# Shaping a minibinder against a death-on-curing toxin

An arginine stands at the start of a helix in our target, a type II toxin-antitoxin system death-on-curing family toxin. It can offer a partner both a charged tip for hydrogen bonds and a long stem to lean against, and the tail of a 77-residue minibinder lies across it. Every structure and binding effect here comes from a prediction model, so each is presumably a reasonable guess, and none is a measurement.

Target sequence: MSSRDSHRWLRHDVVLAVHEAQIAEHGGSTGVRDPGLLESALARAKHAASYTDASVLALAALYALGIIRNHPFVDGNKRTGFVLLELFLDLNGYELDASDSDCYATIVSVASGAMSDDEFTVWVTSHAILRTT

Starting binder: MDKNAELAEELRKAMSSSADGSFAEKFRAALRFFRKNGFDLSNSDEDNEEYIEVIEELLEQLFEAADSSIAWRALRD

Modelled complex:
Amino acid sequence: MSSRDSHRWLRHDVVLAVHEAQIAEHGGSTGVRDPGLLESALARAKHAASYTDASVLALAALYALGIIRNHPFVDGNKRTGFVLLELFLDLNGYELDASDSDCYATIVSVASGAMSDDEFTVWVTSHAILRTT
Amino acid sequence: MDKNAELAEELRKAMSSSADGSFAEKFRAALRFFRKNGFDLSNSDEDNEEYIEVIEELLEQLFEAADSSIAWRALRD
Repeated sequence: MSSRDSHRWLRHDVVLAVHEAQIAEHGGSTGVRDPGLLESALARAKHAASYTDASVLALAALYALGIIRNHPFVDGNKRTGFVLLELFLDLNGYELDASDSDCYATIVSVASGAMSDDEFTVWVTSHAILRTT
Repeated sequence: MDKNAELAEELRKAMSSSADGSFAEKFRAALRFFRKNGFDLSNSDEDNEEYIEVIEELLEQLFEAADSSIAWRALRD
């Protein structure tokens, strides 16, 4: 039994609903640009859970990185990636303890390449705390 | 009004009690609302598929409320 089975995973239709909802409110073009890249992005965290000792917090970072790096949606990849990070943390009993401006700066930095995947993972694990409610 | 409109109004009220414009506080209020009302976003409950359209509408309310956050608005692709 891998650690993959001990974690709570977002439903695929919820991932799509997050994308659709933020496009509906914010604007831009809806849709999955590349279904294969979306499946690959979501599989990164599940693969890590099956074959490595990655913490649930590191898995949350991989959720965001998959979307941000692969750009599976037409628009809204940074926002969707960030929301998926937050949702995965919440499903697994955590929340992100960081200001809105710190989250913005971090997401932009990782998307531009100024922050590496490993640096982003450290940032997530350093700011995730147990959910109190 | 119908059930979905009532849920949307209740969600808006839950998020507005933390009225400092912070996305993080609005997001946490929305997640508490989802848990309190039995919306499970994980892949462990087969009944969740019947609620996906409602979940999408509630997420739209969250993102509408979050538009007051300068940081959230700036995260455009």

That arginine is the target's Arg79. The binder's second helix runs along the target's Phe82, Glu86, Leu87 and Asp90, the following loop passes target residues 8 to 11, and the third helix covers the target's surface from Asp13 to Glu25. Substitutions are always in the binder. Each candidate is built on, and compared with, the best design so far, called the reference.

## The second and third helices

The first candidate has asparagine in place of Arg35 and phenylalanine in place of Glu64. The predicted effect is strongly negative, and the model cannot place the binder reliably. In the reference, Arg35 reaches from the second helix to form a salt bridge with the target's Asp90, which short, neutral asparagine cannot do. Glu64, on the third helix, lies by the target's like-charged Glu25; any relief from removing that charge is hidden in the joint result.

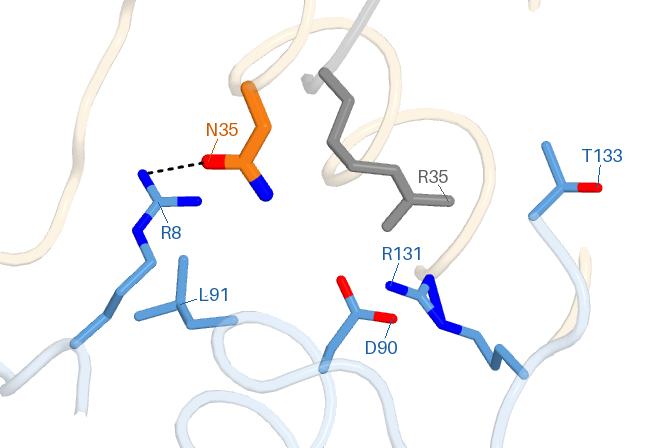
Asparagine in place of Arg35 near the target's Asp90 and Arg131, with the old side chain gray, the new one orange and target residues blue. Throughout, dashed lines are the polar contacts of just the one model drawn; only those that persist from model to model count as bonds in the text.

Aspartate in place of Arg35, with tyrosine in place of Glu56, is also heavily disfavored by the calculation. Again no dependable arrangement emerges. Aspartate would bring a negative charge toward the target's Asp90, while tyrosine adds bulk where the third helix meets the target's Ala17.

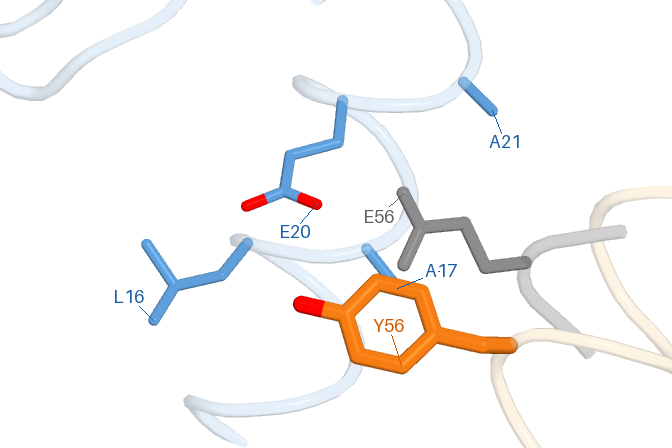
Tyrosine in place of Glu56, with the target's Ala17, Glu20 and Ala21.

Putting tryptophan in place of both Asn48 and Leu59 gives a far poorer predicted binder. Its position on the target becomes uncertain. Asn48, in the loop, only grazes the target's Arg11, but Leu59 nestles against the target's Ala17 and Val18, where a double ring may not fit.

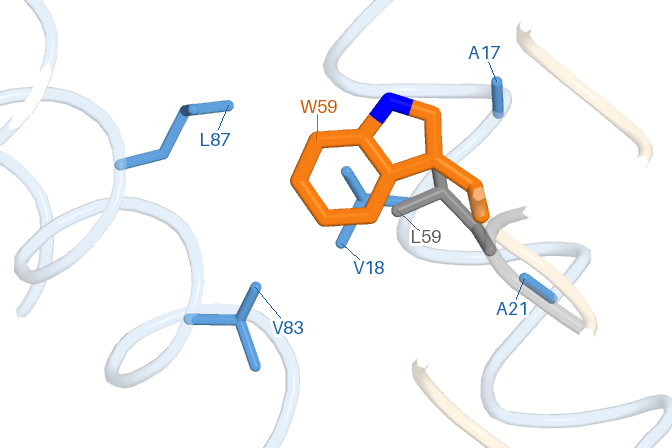
Tryptophan in place of Leu59, with the target's Ala17, Val18 and Leu87.

Serine in place of Ala24, together with threonine in place of Glu56, is expected to help. At position 24, on the second helix, the backbone already hydrogen-bonds to the target's Asp100, and serine's hydroxyl now joins in. Thr56 makes only light contact but removes a negative charge near the target's Glu20. Either could explain the gain, and both carry forward in the new reference.

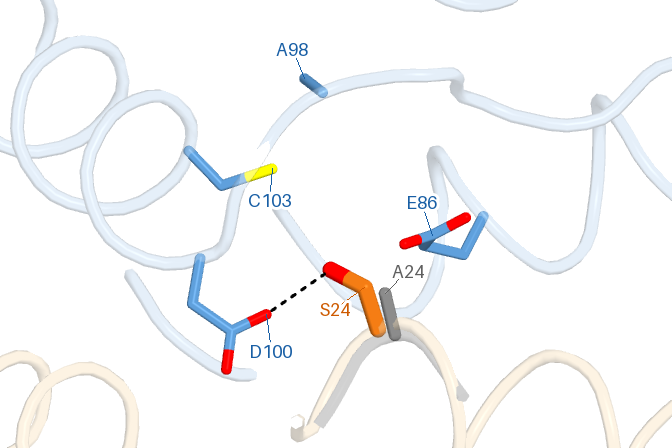
Serine in place of Ala24, with the target's Glu86 and Asp100.

## The loop, the third helix and the tail

Next comes leucine in place of both Asp47 and Ala74. The pair is predicted to destabilize the complex. Leu47, in the loop, merely brushes the target's Arg11 and Asp13, and Leu74, in the short fourth helix, meets the target's Tyr104 as alanine does. The extra hydrophobic surface seems to find little to cover.

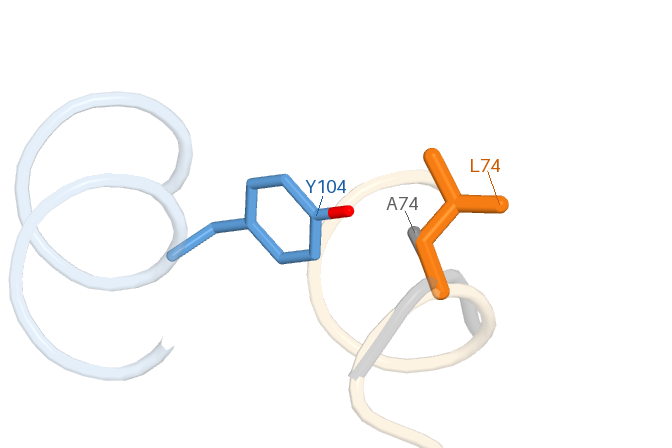
Leucine in place of Ala74 beside the target's Tyr104.

With serine in place of Ile52 and methionine in place of Phe63, the predicted effect is sharply negative. Both sit on the third helix. Ser52 trades a snug contact with the target's Asp13 for a hydrogen bond to it. Met63 keeps the target's Ala21, Gln22 and Val83 but loses Glu25 and His26, suggesting that a flexible chain covers this patch less well than a ring.

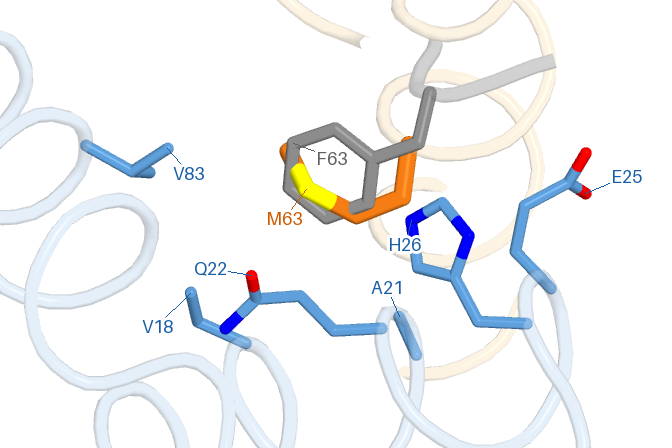
Methionine in place of Phe63, with the target's Gln22, Glu25, His26 and Val83.

Histidine in place of Glu46 and tyrosine in place of Leu59 are expected to hurt badly. His46 loses the loop's faint touch on the target's Arg11. Tyr59 keeps the target's Val18 but shifts from Ala17 to Leu87. As with tryptophan, an aromatic ring may be too large here.

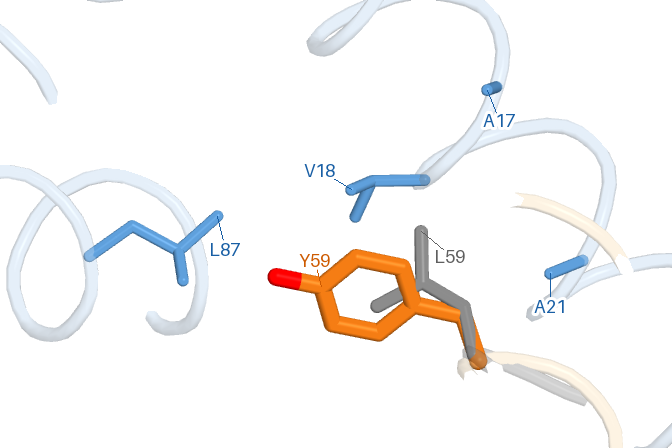
Tyrosine in place of Leu59, with the target's Ala17, Val18 and Leu87.

The calculation strongly disfavors glutamine in place of Leu41 combined with tyrosine in place of Leu75. It finds no trustworthy binding mode. In the reference, Leu41 tucks the loop against the target's Val14 and Leu87, and Leu75 rests the tail on the target's Tyr104 and Ile107. Added polarity at the first spot or bulk at the second could be responsible.

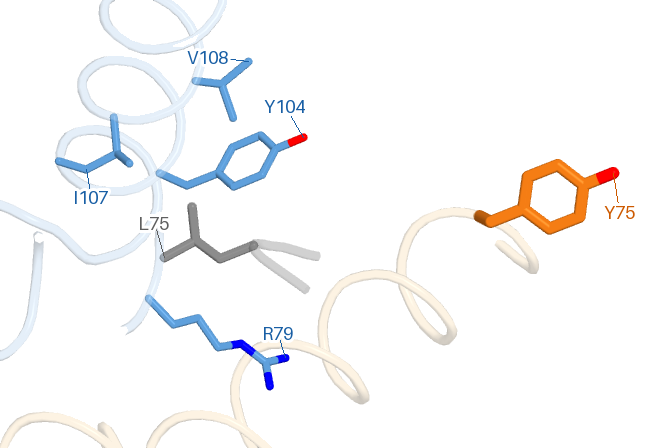
Tyrosine in place of Leu75, laid onto the earlier design's pose, with the target's Arg79, Tyr104 and Ile107.

## Around the target's Leu87 and His26

Methionine in place of Leu31 and serine in place of Asp67 make a better predicted binder. Met31, on the second helix, keeps leucine's partners, the target's Leu87 and Asp90. Ser67, ending the third helix, gives up a hydrogen bond to the target's His26. These contacts do not explain the gain, though elsewhere the binder's Phe27 regains the target's Leu87 and its Ile52 regains the target's Val14. This candidate becomes the reference.

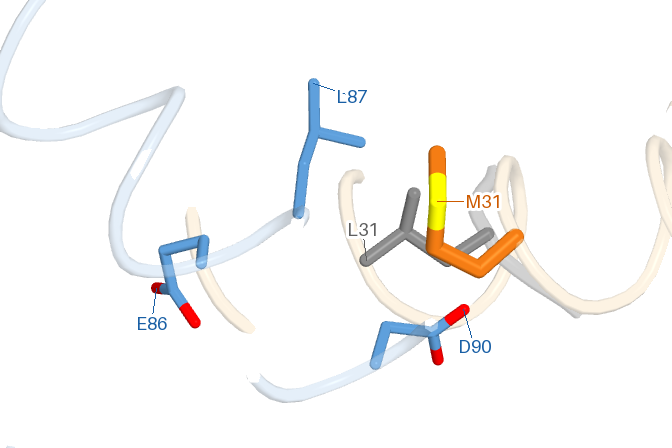
Methionine in place of Leu31, with the target's Glu86, Leu87 and Asp90.

For tyrosine in place of Phe63 with alanine in place of Ser67, the predicted effect is negative. Tyrosine's hydroxyl bonds to the backbone of the target's Val18, but the residue loses the target's Val83 and its backbone bond to His26. Position 67 stays marginal, now skimming the target's Glu25.

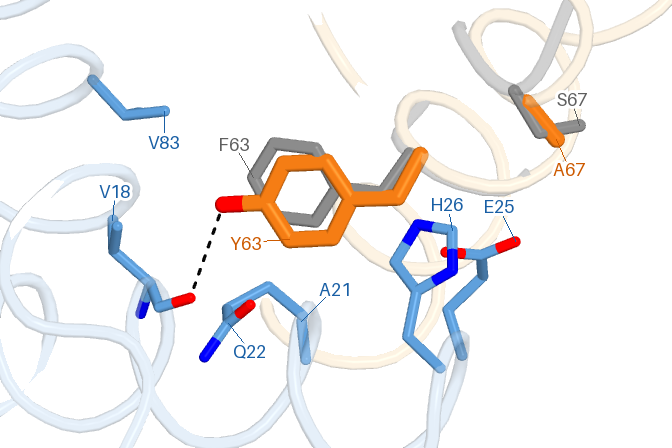
Tyrosine in place of Phe63 and alanine in place of Ser67, with the target's Val18, Glu25, His26 and Val83.

## Both sides of the target's Arg79, and the loop

Tyrosine in place of Glu46, paired with glutamate in place of Leu75, is predicted to destabilize the complex greatly. Tyr46 loses a backbone hydrogen bond to the target's Arg11. Glu75 stays beside the target's Lys78 and Arg79 but leaves Phe82, Tyr104 and Ile107. Despite its positive rim, this pocket appears to prefer a hydrophobic occupant.

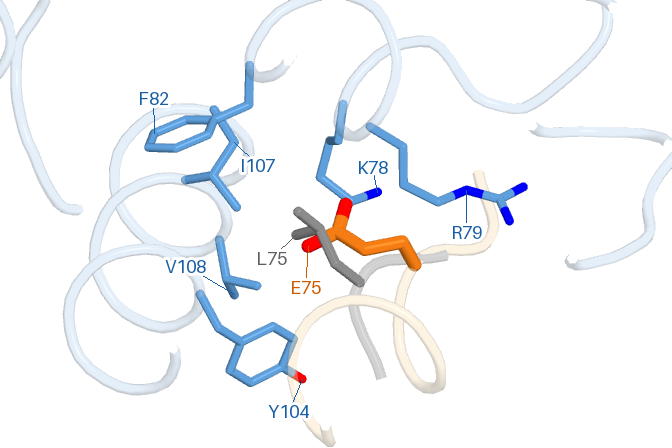
Glutamate in place of Leu75, with the target's Lys78, Arg79, Phe82, Tyr104 and Ile107.

Proline in place of both Leu41 and Ala74 yields a much poorer predicted binder. Pro41 retains the target's Val14 and the backbone bond to Arg11, and Pro74 still meets the target's Tyr104, so their own contacts reveal little. Proline's rigid backbone may distort the loop or the fourth helix.

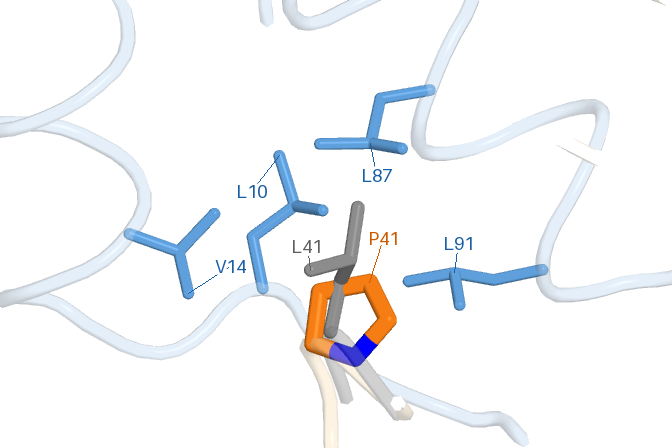
Proline in place of Leu41, with the target's Val14, Leu87 and Leu91.

A candidate with proline in place of Leu59 and glutamine in place of Leu75 is disfavored by a wide margin. The model cannot settle on a placement. Proline probably disrupts the third helix over the target's Ala17 and Val18, and glutamine brings a polar group to the tail's hydrophobic pocket.

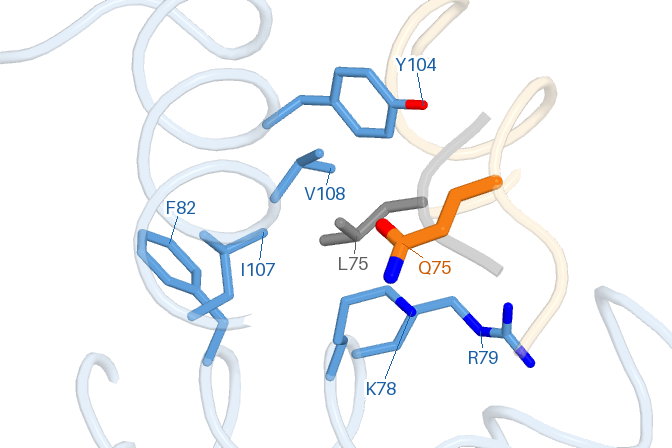
Glutamine in place of Leu75, with the target's Phe82, Tyr104 and Ile107.

Asparagine in place of Asp40 and arginine in place of Asn43 leave predicted binding about the same, so the reference stays. Asn40 exchanges a salt bridge with the target's Arg8 for a backbone bond to Arg11. Arg43 comes near the target's like-charged Lys46 but preserves the main-chain pairing with Trp9, which may matter more than these side chains.

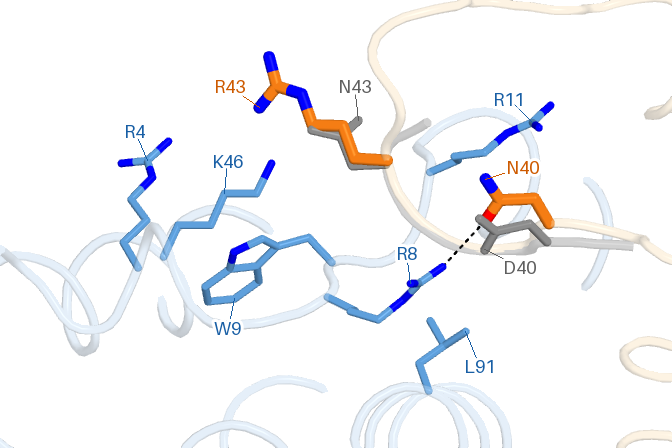
Asparagine in place of Asp40 and arginine in place of Asn43, with the target's Arg8, Trp9, Arg11 and Lys46.

## By the target's Glu95 and Tyr104

The calculation is essentially indifferent to glutamine in place of Arg28 with leucine in place of Arg73, and neither is kept. Gln28, on the second helix, rests against the target's Glu95, which arginine hardly reaches. Position 73 bonds to the target's Arg79 through its backbone, as leucine can too. Meanwhile the binder's Ser24 switches from the target's Asp100 to Glu86.

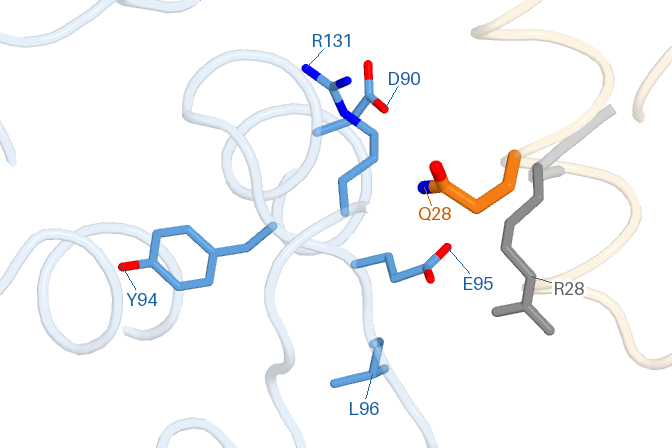
Glutamine in place of Arg28, with the target's Glu95 and Leu96.

Serine in place of Arg28, alongside tyrosine in place of Ala74, is expected to hurt. Ser28 gains a hydrogen bond to the target's Glu95, but Tyr74 has only a glancing contact with the target's Tyr104. The large ring perhaps cannot sit as close as alanine's methyl group.

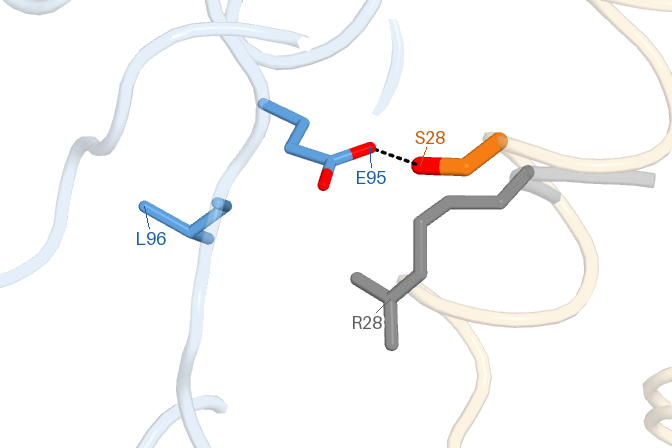
Serine in place of Arg28, with the target's Glu95 and Leu96.

## Along the third helix and back to the loop

Tyrosine in place of Phe63 returns, now with asparagine in place of Asp77, and the predicted effect is again negative. Asn77, at the tail's tip, gains a backbone bond to the target's Lys78. Tyr63 keeps the target's Val83 this time, yet again bonds to Val18 and lets go of His26. The repeat suggests that the hydroxyl shifts the residue unfavorably.

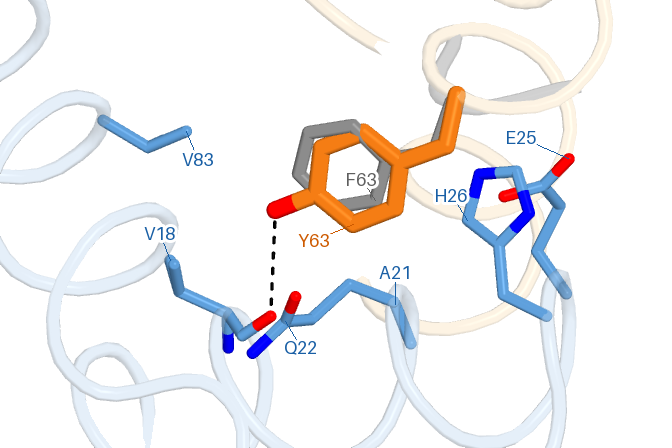
Tyrosine in place of Phe63, with the target's Val18, His26 and Val83.

Isoleucine in place of Arg35 and glutamine in place of Ile52 are expected to do serious harm. Ile35 has no lasting contact, so the salt bridge to the target's Asp90 disappears. Gln52 scarcely meets the target's Asp13 and abandons Val14 and Ala17, nonpolar neighbors that presumably suit isoleucine better.

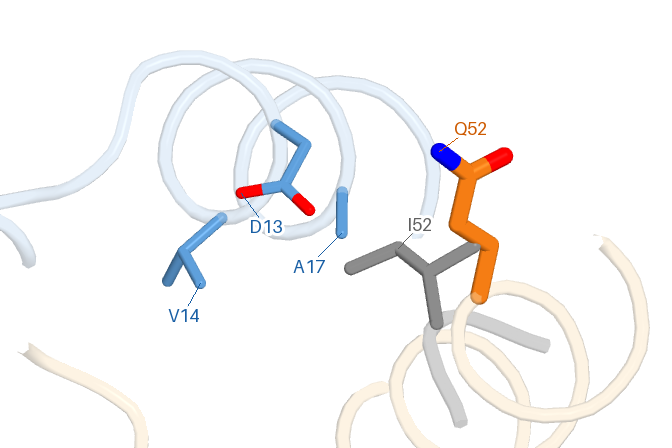
Glutamine in place of Ile52, with the target's Asp13, Val14 and Ala17.

Proline in place of Ser22, with alanine in place of Leu41, produces a far poorer predicted binder. Pro22, just before the second helix, settles against the target's Asp100. Ala41 keeps the backbone bond to the target's Arg11 and touches Val14, Leu87 and Leu91. The contacts leave the drop unexplained, though alanine may underfill the space.

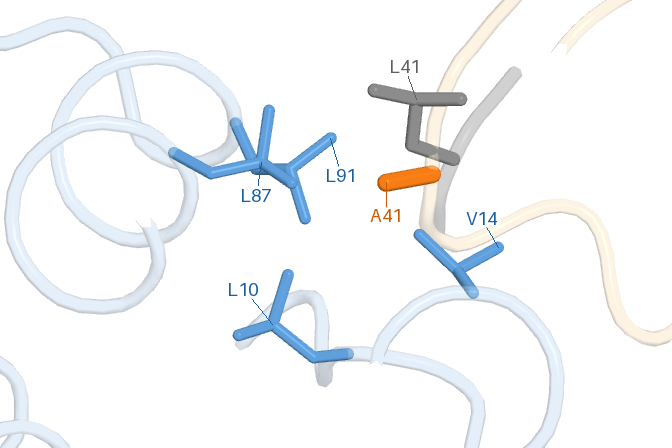
Alanine in place of Leu41, with the target's Val14, Leu87 and Leu91.

## What this target wants

The best design carries Ser24, Met31, Thr56 and Ser67. It is a far better predicted binder than the starting design, with a confidently modelled interface.

Final binder: MDKNAELAEELRKAMSSSADGSFSEKFRAAMRFFRKNGFDLSNSDEDNEEYIEVITELLEQLFEAASSSIAWRALRD

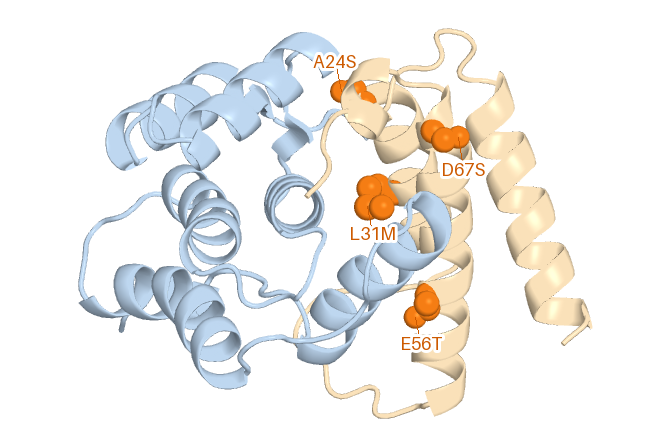
The final complex, with the target pale blue, the binder pale orange and side chains that differ from the start as orange spheres.

Substitutions came in pairs, so preferences at single positions are inferences. The predictions favor hydrophobic side chains of the right size: leucine at 41 by the target's Val14, isoleucine at 52 and leucine at 59 along its Val14, Ala17 and Val18, phenylalanine at 63 by its Gln22 and Val83, and leucine at 75 among its Phe82, Tyr104 and Ile107. The binder's Phe23, Phe27 and Trp72 also make close contact but are untested.

The predictions also favor arginine at 35 facing the target's Asp90, and a small alanine at 74. Serine at 24 by the target's Asp100 is favored together with threonine at 56, as is methionine at 31 with serine at 67. Binder positions 28, 40, 43 and 73 look more tolerant, with the backbone bonds to the target's Trp9, Arg11 and Arg79 preserved.

The calculations argue against polar replacements for the hydrophobic anchors, aromatic rings at 59 or 75, tyrosine or methionine at 63, bulk at 74, and proline or alanine at 41. Proline within the binder's helices also looks risky, and a new hydrogen bond does not reliably make up for a lost close fit.